# Designing a minibinder for a heavy-metal-associated domain

The target comes from a Pseudonocardia protein containing a heavy-metal-associated domain.

Target sequence: MRTMESRPAFGIVRTELAVVGMNCTSCARHVETALVTLGDVTADVDIVSATAAVTHPATLPVADLVAAIEDAGYVVVGEGAGALGAALPEAG

Starting binder, a helical minibinder of 86 residues: SKRNEKVAKVKTAKDVIKVILDVLEDEDATREDARDTYIDAIKVLKAQGKVEEAIKALLLFAGLGLMPPKLEEKSPAEIKEILRKA

Co-folded model of the target and the binder:
């Protein structure tokens, strides 16, 4: 049988989340730790762009990533780096 | 609970400050109570559809050095002092 089998290794995905409130390295580490604690997750948190780039199994819902970040005290304003610009009033 | 009742009344970013100060008036209140009140207040604002107010509160707390990892490093008295100046 030659059919492709759906597997976790092919189901590794990268999700970019716009996260408000990360203004220091300990804040970024806090978000990273909350995400890694979910299991099989790595995160690259960029304070300047206010994004968390999360590599995770496709079986782990994005909603669970969002919940972990928000339970740590931050707000996810959307997927993708552009979502931050739409939600964040940078001009005041 | 009394904390949950206070948090449910939050409508603006300034209300997040006010509710934490009110919670910290209890002599037995801890820095963890302040953290949990902050997190719950942000969630209430989002649940009300007030995402801009939630973001304003987050940016305010970030600028004050009161995001959860930093907030947990401070005493209730320090947290109150910072919030009263804001």
């Amino acid at each position: 049988m030659r059919t492709m089998e759906s597997r976790p290794a092919f189901g590794i995905v990268r999700t970019e989340l716009a996260v408000v409130g990360m203004n220091c390295t300990s804040c970024a580490r806090h978000v990273e730790t909350a995400l890694v604690t979910l299991g099989d997750v790595t995160a690259d948190v960029d304070i300047v762009s206010a994004t968390a780039a999360v590599t995770h199994p496709a079986t782990l819902p994005v909603a669970d990533l969002v919940a972990a970040i928000e339970d740590a005290g931050y707000v996810v304003v959307g997927e993708g780096a552009g979502a931050l610009g739409a939600a964040l009033p940078e001009a005041g | 609970s009394k904390r949950n009742e206070k948090v449910a009344k939050v409508k603006t970013a300034k209300d997040v400050i006010k509710v934490i100060l009110d919670v910290l008036e209890d002599e037995d209140a801890t820095r963890e109570d302040a953290r949990d009140t902050y997190i719950d207040a942000i969630k209430v604002l989002k649940a009300q559809g007030k995402v801009e107010e939630a973001i304003k509160a987050l940016l305010l707390f970030a600028g004050l050095g009161l995001m959860p990892p930093k907030l947990e490093e401070k005493s209730p008295a320090e947290i109150k002092e910072i919030l009263r100046k804001a």

The target's site includes strand residues Val20, Val75 and Val77, loops bearing Asn23, Cys24, Gly73 and Tyr74, a helix with Ser26, Cys27 and His30, and the acidic pair Glu70 and Asp71. All structures and effects here are computed rather than measured, and real binding may differ.

Substitutions are always in the binder, and each mutant is built on the best design so far and compared with it.

## The binder's loop and helix 5

Q: Where is p.Ala62Lys + p.Met67Gly + p.Pro69Tyr predicted to land relative to the starting design?

A: Below it, with no reliable binding mode. Originally, Ala62's backbone hydrogen-bonds to target Asn23, Met67 rests against target Gly21, Cys27 and Tyr74, and Pro69 meets target Ser26 and His30. Glycine removes methionine's nonpolar bulk, but any of the three substitutions could be responsible.

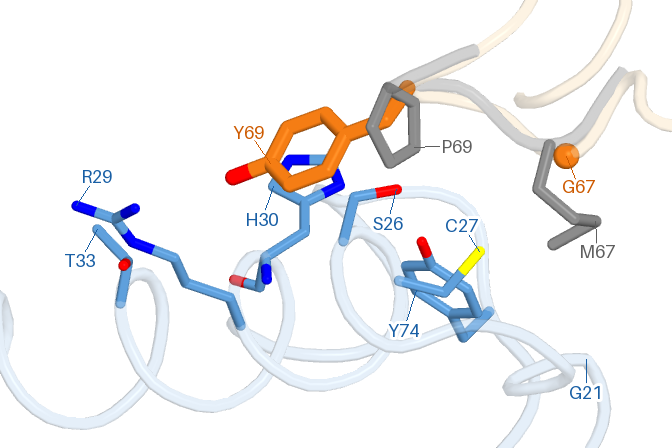
Overlay of p.Pro69Tyr and p.Met67Gly on the earlier pose near target Cys27, His30 and Tyr74, with old side chains gray, new ones orange and target residues blue. Each close-up shows one of several predicted models, with close polar atoms joined by dashes; some don't hold up in repeat predictions, and the text doesn't count them.

Q: If p.Lys70Gln were made, would predicted binding suffer?

A: No, it would improve, and this becomes the best design so far. Lys70 grazes target Ser26, whereas the neutral glutamine brushes Cys24. Binder Ile39 also gains contact with target Ala72, and binder Pro68 with His30, suggesting a snugger overall fit.

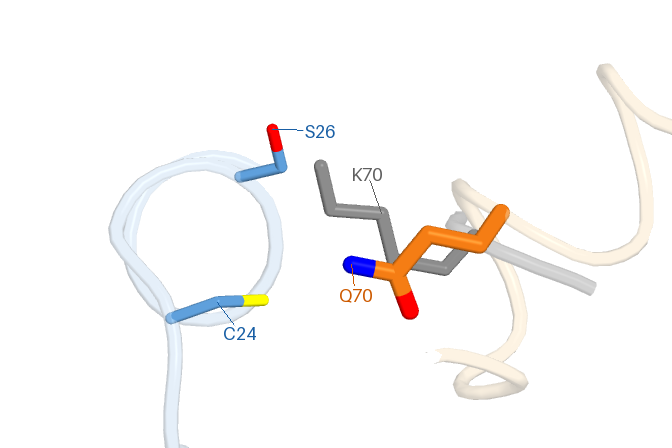
The p.Lys70Gln substitution beside target Cys24 and Ser26.

Q: Does p.Ile42Val + p.Met67Lys + p.Pro69Ile give better predicted affinity?

A: No, poorer, and the placement is uncertain. Ile42 only skims target Val75, but Met67 and Pro69 both cover target Cys27. A charged lysine may suit that nonpolar spot badly, though its effect is not isolated.

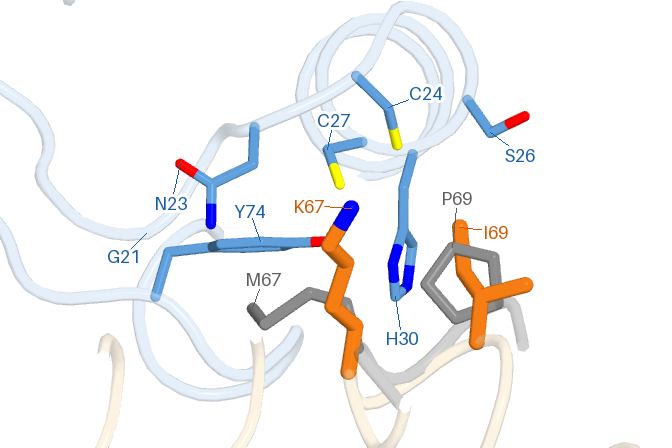
View of p.Met67Lys and p.Pro69Ile near target Cys27, His30 and Tyr74.

## Helix 3 and the surrounding contacts

Q: Is p.Lys43Glu + p.Leu59Tyr + p.Pro68Ser expected to bind less well than the best design so far?

A: Yes, it is predicted to bind much more weakly, without a dependable pose. Lys43, in helix 3, forms a salt bridge with target Asp71, which glutamate would probably repel. The mutant also replaces the proline against target His30 and enlarges Leu59, which has no consistent contact.

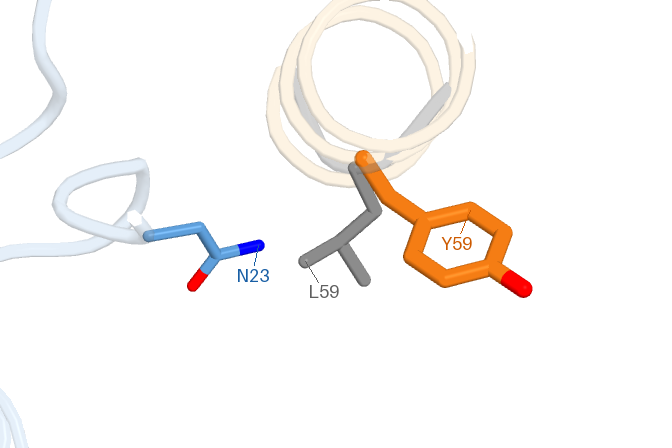
Overlay of p.Leu59Tyr on the earlier pose beside target Asn23.

Q: Does p.Lys43Met leave predicted binding unchanged?

A: No, it falls sharply, and the model cannot place the binder reliably. Methionine has roughly lysine's length without its charge, so this single substitution suggests that the salt bridge to target Asp71 is important.

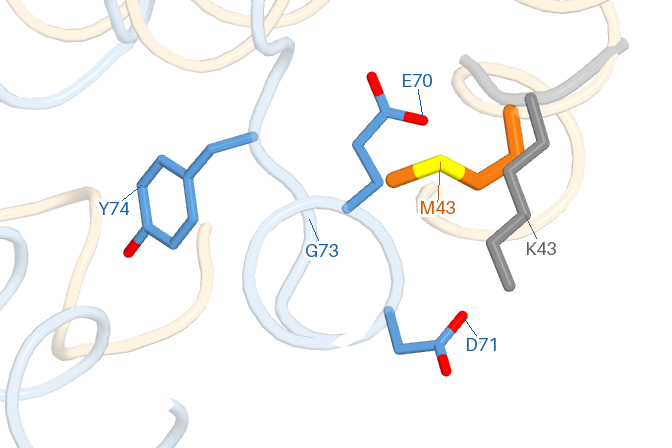
Overlay of p.Lys43Met on the earlier pose near target Glu70 and Asp71.

Q: Where is p.Tyr38Leu + p.Pro68Met + p.Pro69Trp expected to land?

A: Far below the best design so far, with no clear docking position. Tyr38 only grazes target Gly73, while both prolines lie against target His30. Larger side chains may crowd that helix, and losing the rings may loosen the binder's backbone.

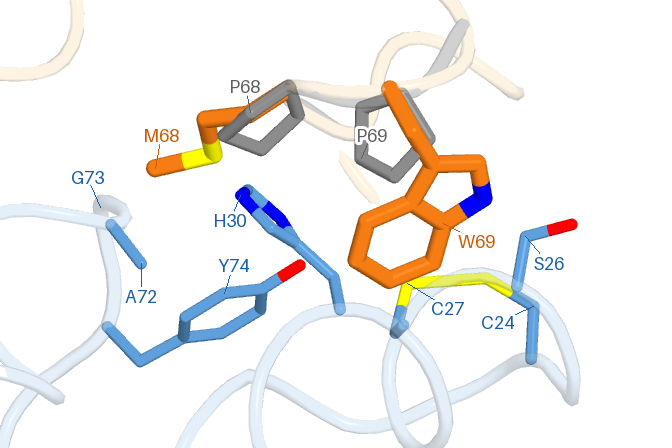
Overlay of p.Pro69Trp and p.Pro68Met on the earlier pose near target Ser26, Cys27 and His30.

Q: If p.Lys43Tyr + p.Lys46Ile + p.Leu58Phe were made, would predicted binding suffer?

A: Yes, severely, and no convincing complex emerges. Lys46 pairs with target Glu70, touches Val75 and hydrogen-bonds to the Val76 backbone. Neither tyrosine nor isoleucine can keep a salt bridge, and phenylalanine adds bulk where Leu58 meets target Val20, Tyr74 and Val75.

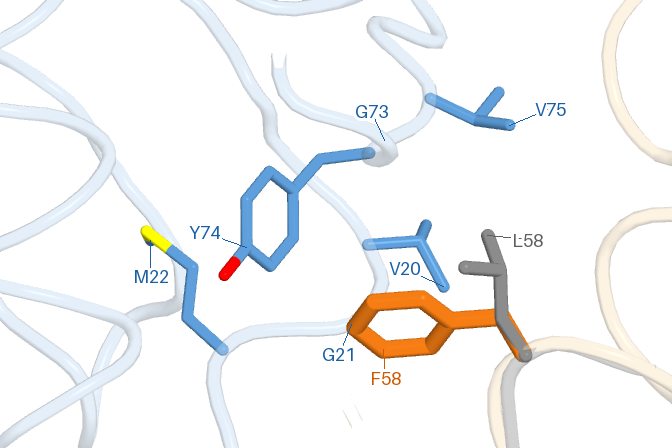
Overlay of p.Leu58Phe on the earlier pose near target Val20, Tyr74 and Val75.

Q: Does p.Lys46Arg + p.Leu58Phe + p.Met67Leu give better predicted affinity?

A: No, far poorer, and the pose is unreliable. Arginine keeps the charge facing target Glu70, and the other replacements stay hydrophobic around target Tyr74. Shape may therefore matter as well as chemical class, though no single substitution can be blamed.

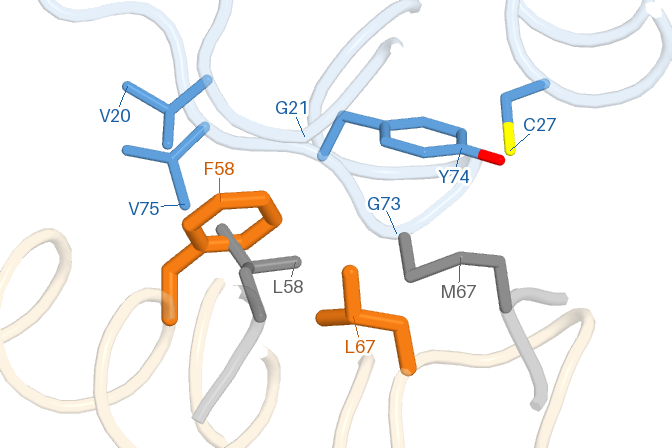
View of p.Leu58Phe and p.Met67Leu near target Val20, Cys27 and Tyr74.

Q: Is p.Lys43Asn + p.Lys46Asn + p.Gln70Arg expected to bind less well?

A: Yes, its predicted binding is far weaker, with no trustworthy placement. Short, neutral asparagines cannot form the salt bridges to target Asp71 and Glu70, a likely cause. Arginine also restores a positive charge where the binder brushes target Cys24.

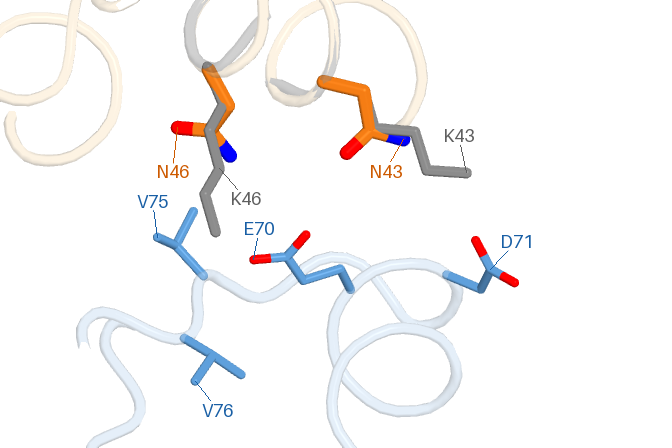
Overlay of p.Lys46Asn and p.Lys43Asn on the earlier pose near target Glu70 and Asp71.

Q: Does p.Pro68Tyr leave predicted binding unchanged?

A: No, it drops steeply, leaving the pose in doubt. Pro68 sits against target His30 at the start of binder helix 5. Its compact, rigid ring probably supplies a fit or backbone shape that tyrosine cannot.

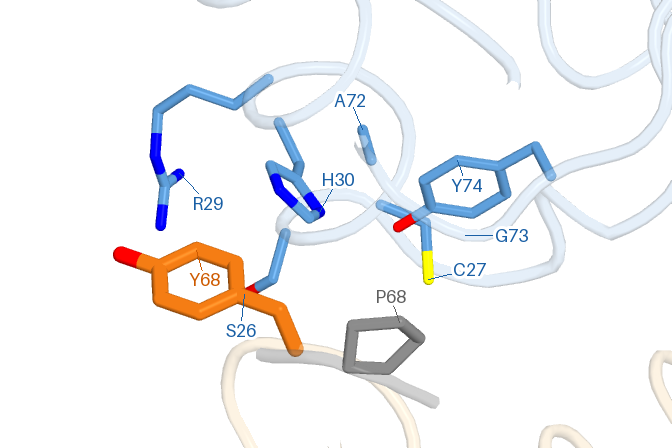
Overlay of p.Pro68Tyr on the earlier pose near target Cys27, Arg29 and His30.

## Helix 4 and its neighbors

Q: Where is p.Lys43Tyr + p.Val51Ile + p.Ile55Val predicted to land?

A: Far below the best design so far, without a dependable binding mode. Val51 skims target Val77 and Ile55 leans on Val20, and their replacements are conservative. Losing Lys43's charge opposite target Asp71 could be explanation enough.

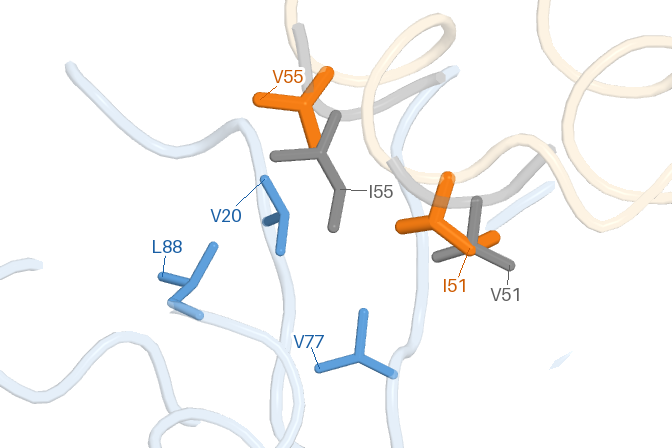
Overlay of p.Ile55Val and p.Val51Ile on the earlier pose near target Val20 and Val77.

Q: If p.Ile55Arg were made, would predicted binding suffer?

A: Yes, and the placement becomes uncertain. Isoleucine makes a hydrophobic contact with target Val20, a surface that probably offers little to a long, charged arginine.

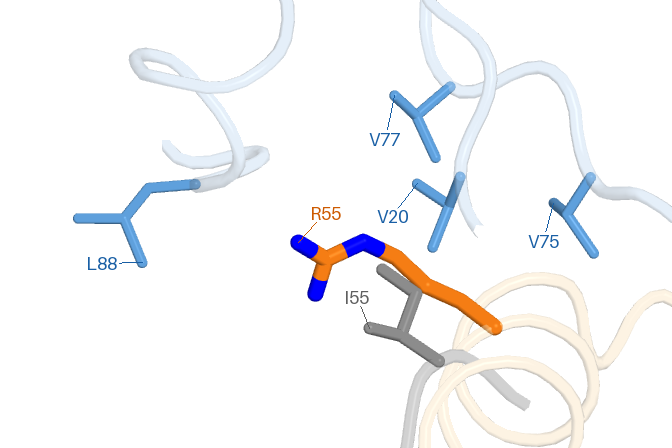
The p.Ile55Arg substitution near target Val20, Val75 and Val77.

Q: Does p.Tyr38Phe + p.Leu59Glu + p.Leu71Ile give better predicted affinity?

A: Yes, and all three substitutions are carried forward. Phe38 grazes target Gly73 as tyrosine does, Glu59 adds a faint touch on target Val20, and binder position 71 still has no consistent contact. These small differences do not explain the gain.

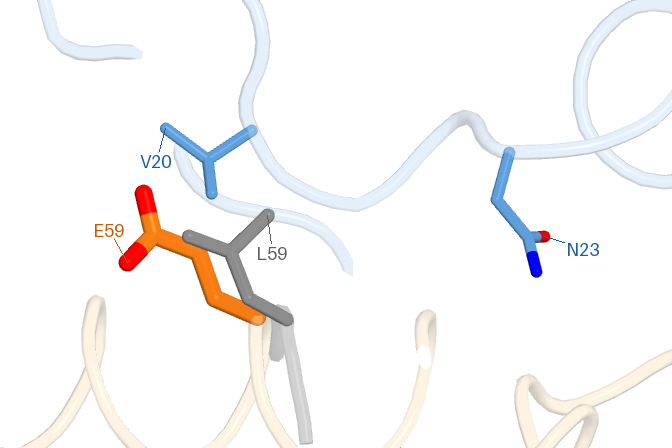
The p.Leu59Glu substitution near target Val20 and Asn23.

Q: Is p.Ile55Ala + p.Leu58Ile + p.Glu59Arg expected to bind less well?

A: Yes, it is predicted to bind more weakly. Ile55 spans target Val20 and Val77 in the best design so far, but alanine reaches only Val20. Ile58 keeps leucine's partners, and Arg59 brushes target Val20, Leu88 and Pro89. Reduced hydrophobic coverage at position 55 is a plausible cause.

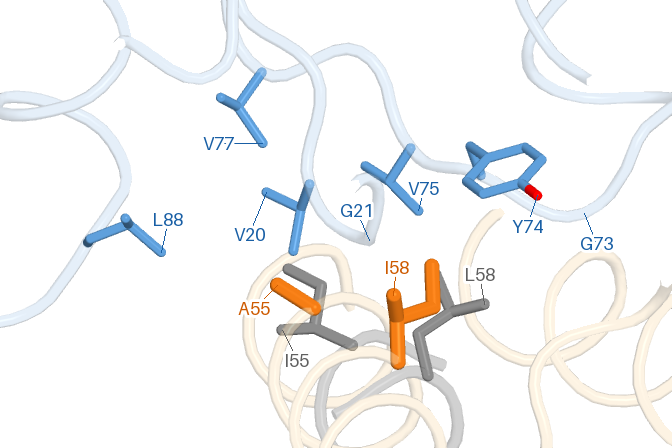
View of p.Leu58Ile and p.Ile55Ala near target Val20, Tyr74 and Val77.

Q: Does p.Leu58Phe + p.Ala62Arg + p.Pro68His leave predicted binding unchanged?

A: No, it goes down, and the binder docks differently. Phe58 keeps target Val20 but trades Tyr74 and Val75 for Ala18, Ala50, Val77 and Ala81. Arg62 hydrogen-bonds to the target's Ser49 backbone instead of Asn23, and His68 leaves target His30 for Asn23 and Ile47. The larger side chains may not fit the earlier arrangement.

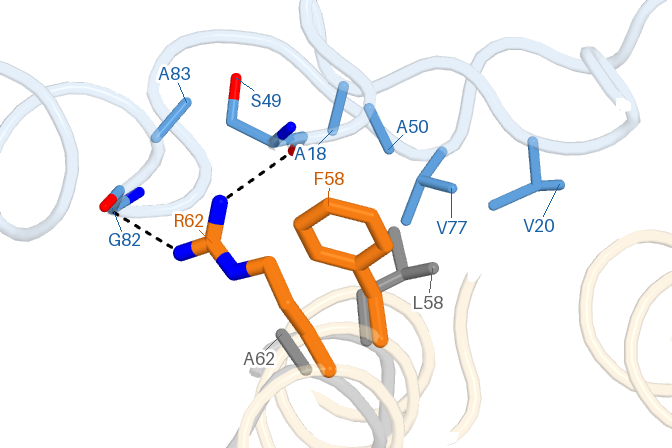
View of p.Leu58Phe and p.Ala62Arg near target Val20, Ser49 and Ala50, with the old binder laid onto the new pose.

Q: Where is p.Lys6Leu + p.Arg31Ala + p.Leu58Val predicted to land?

A: Above the best design so far, which it replaces. Positions 6 and 31 make no consistent target contact before or after. Val58 keeps target Val20 but gives up Tyr74 and Val75, while binder Phe38 settles onto target Gly73 and Glu59 onto Val20. Lys43 loses some packing against target Asp71 but retains the salt bridge. The smaller valine may let its neighbors approach, though the distant substitutions could also contribute.

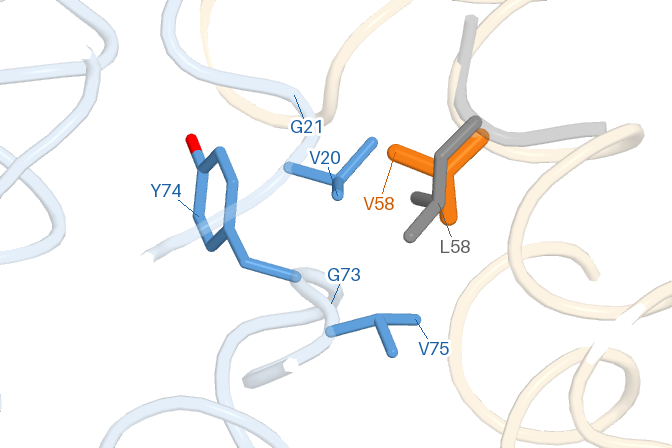
The p.Leu58Val substitution near target Val20, Tyr74 and Val75.

Q: If p.Lys46Trp + p.Glu59Phe + p.Pro69Tyr were made, would predicted binding suffer?

A: Yes, greatly, and no credible pose remains. Aromatic rings replace the lysine paired with target Glu70, the glutamate against Val20, and the proline covering Ser26, Cys27 and His30. Lost charge and crowding are both possible causes.

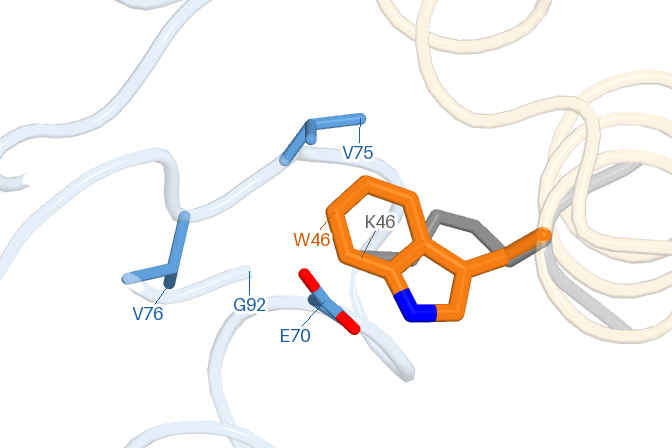
Overlay of p.Lys46Trp on the earlier pose near target Glu70, Val75 and Val76.

## What this target wants

The best design overall carries p.Lys6Leu + p.Arg31Ala + p.Tyr38Phe + p.Leu58Val + p.Leu59Glu + p.Lys70Gln + p.Leu71Ile. It is predicted to bind far better than the starting design, with a confidently modelled interface.

Final sequence: SKRNELVAKVKTAKDVIKVILDVLEDEDATAEDARDTFIDAIKVLKAQGKVEEAIKAVELFAGLGLMPPQIEEKSPAEIKEILRKA

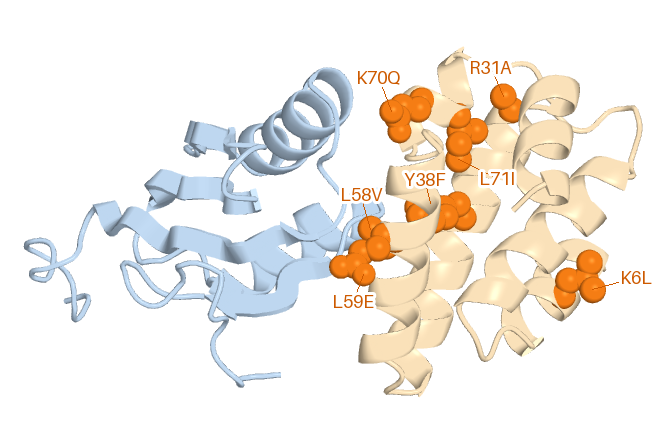
The whole final complex, with the target pale blue, the binder pale orange and side chains that differ from the start as orange spheres.

The predictions favor lysines at binder positions 43 and 46, opposite target Asp71 and Glu70, and hydrophobic Phe38 and Ile39 over target Gly73. They favor branched nonpolar side chains at 55 and 58 against target Val20, with Ile55 also reaching Val77. Small Ala62 meets target Asn23, Met67 covers Gly21, Cys27 and Tyr74, compact Pro68 and Pro69 lie against His30, and neutral Gln70 sits by Cys24.

Single substitutions support Lys43, Ile55, Pro68 and Gln70, while the other preferences rest on contacts or combined substitutions. The predictions argue against removing the charge at 43, adding one at 55, or replacing Pro68 with a bulky ring. More tentatively, they discourage aromatics at 58 and 69 and replacing Lys46 or Met67.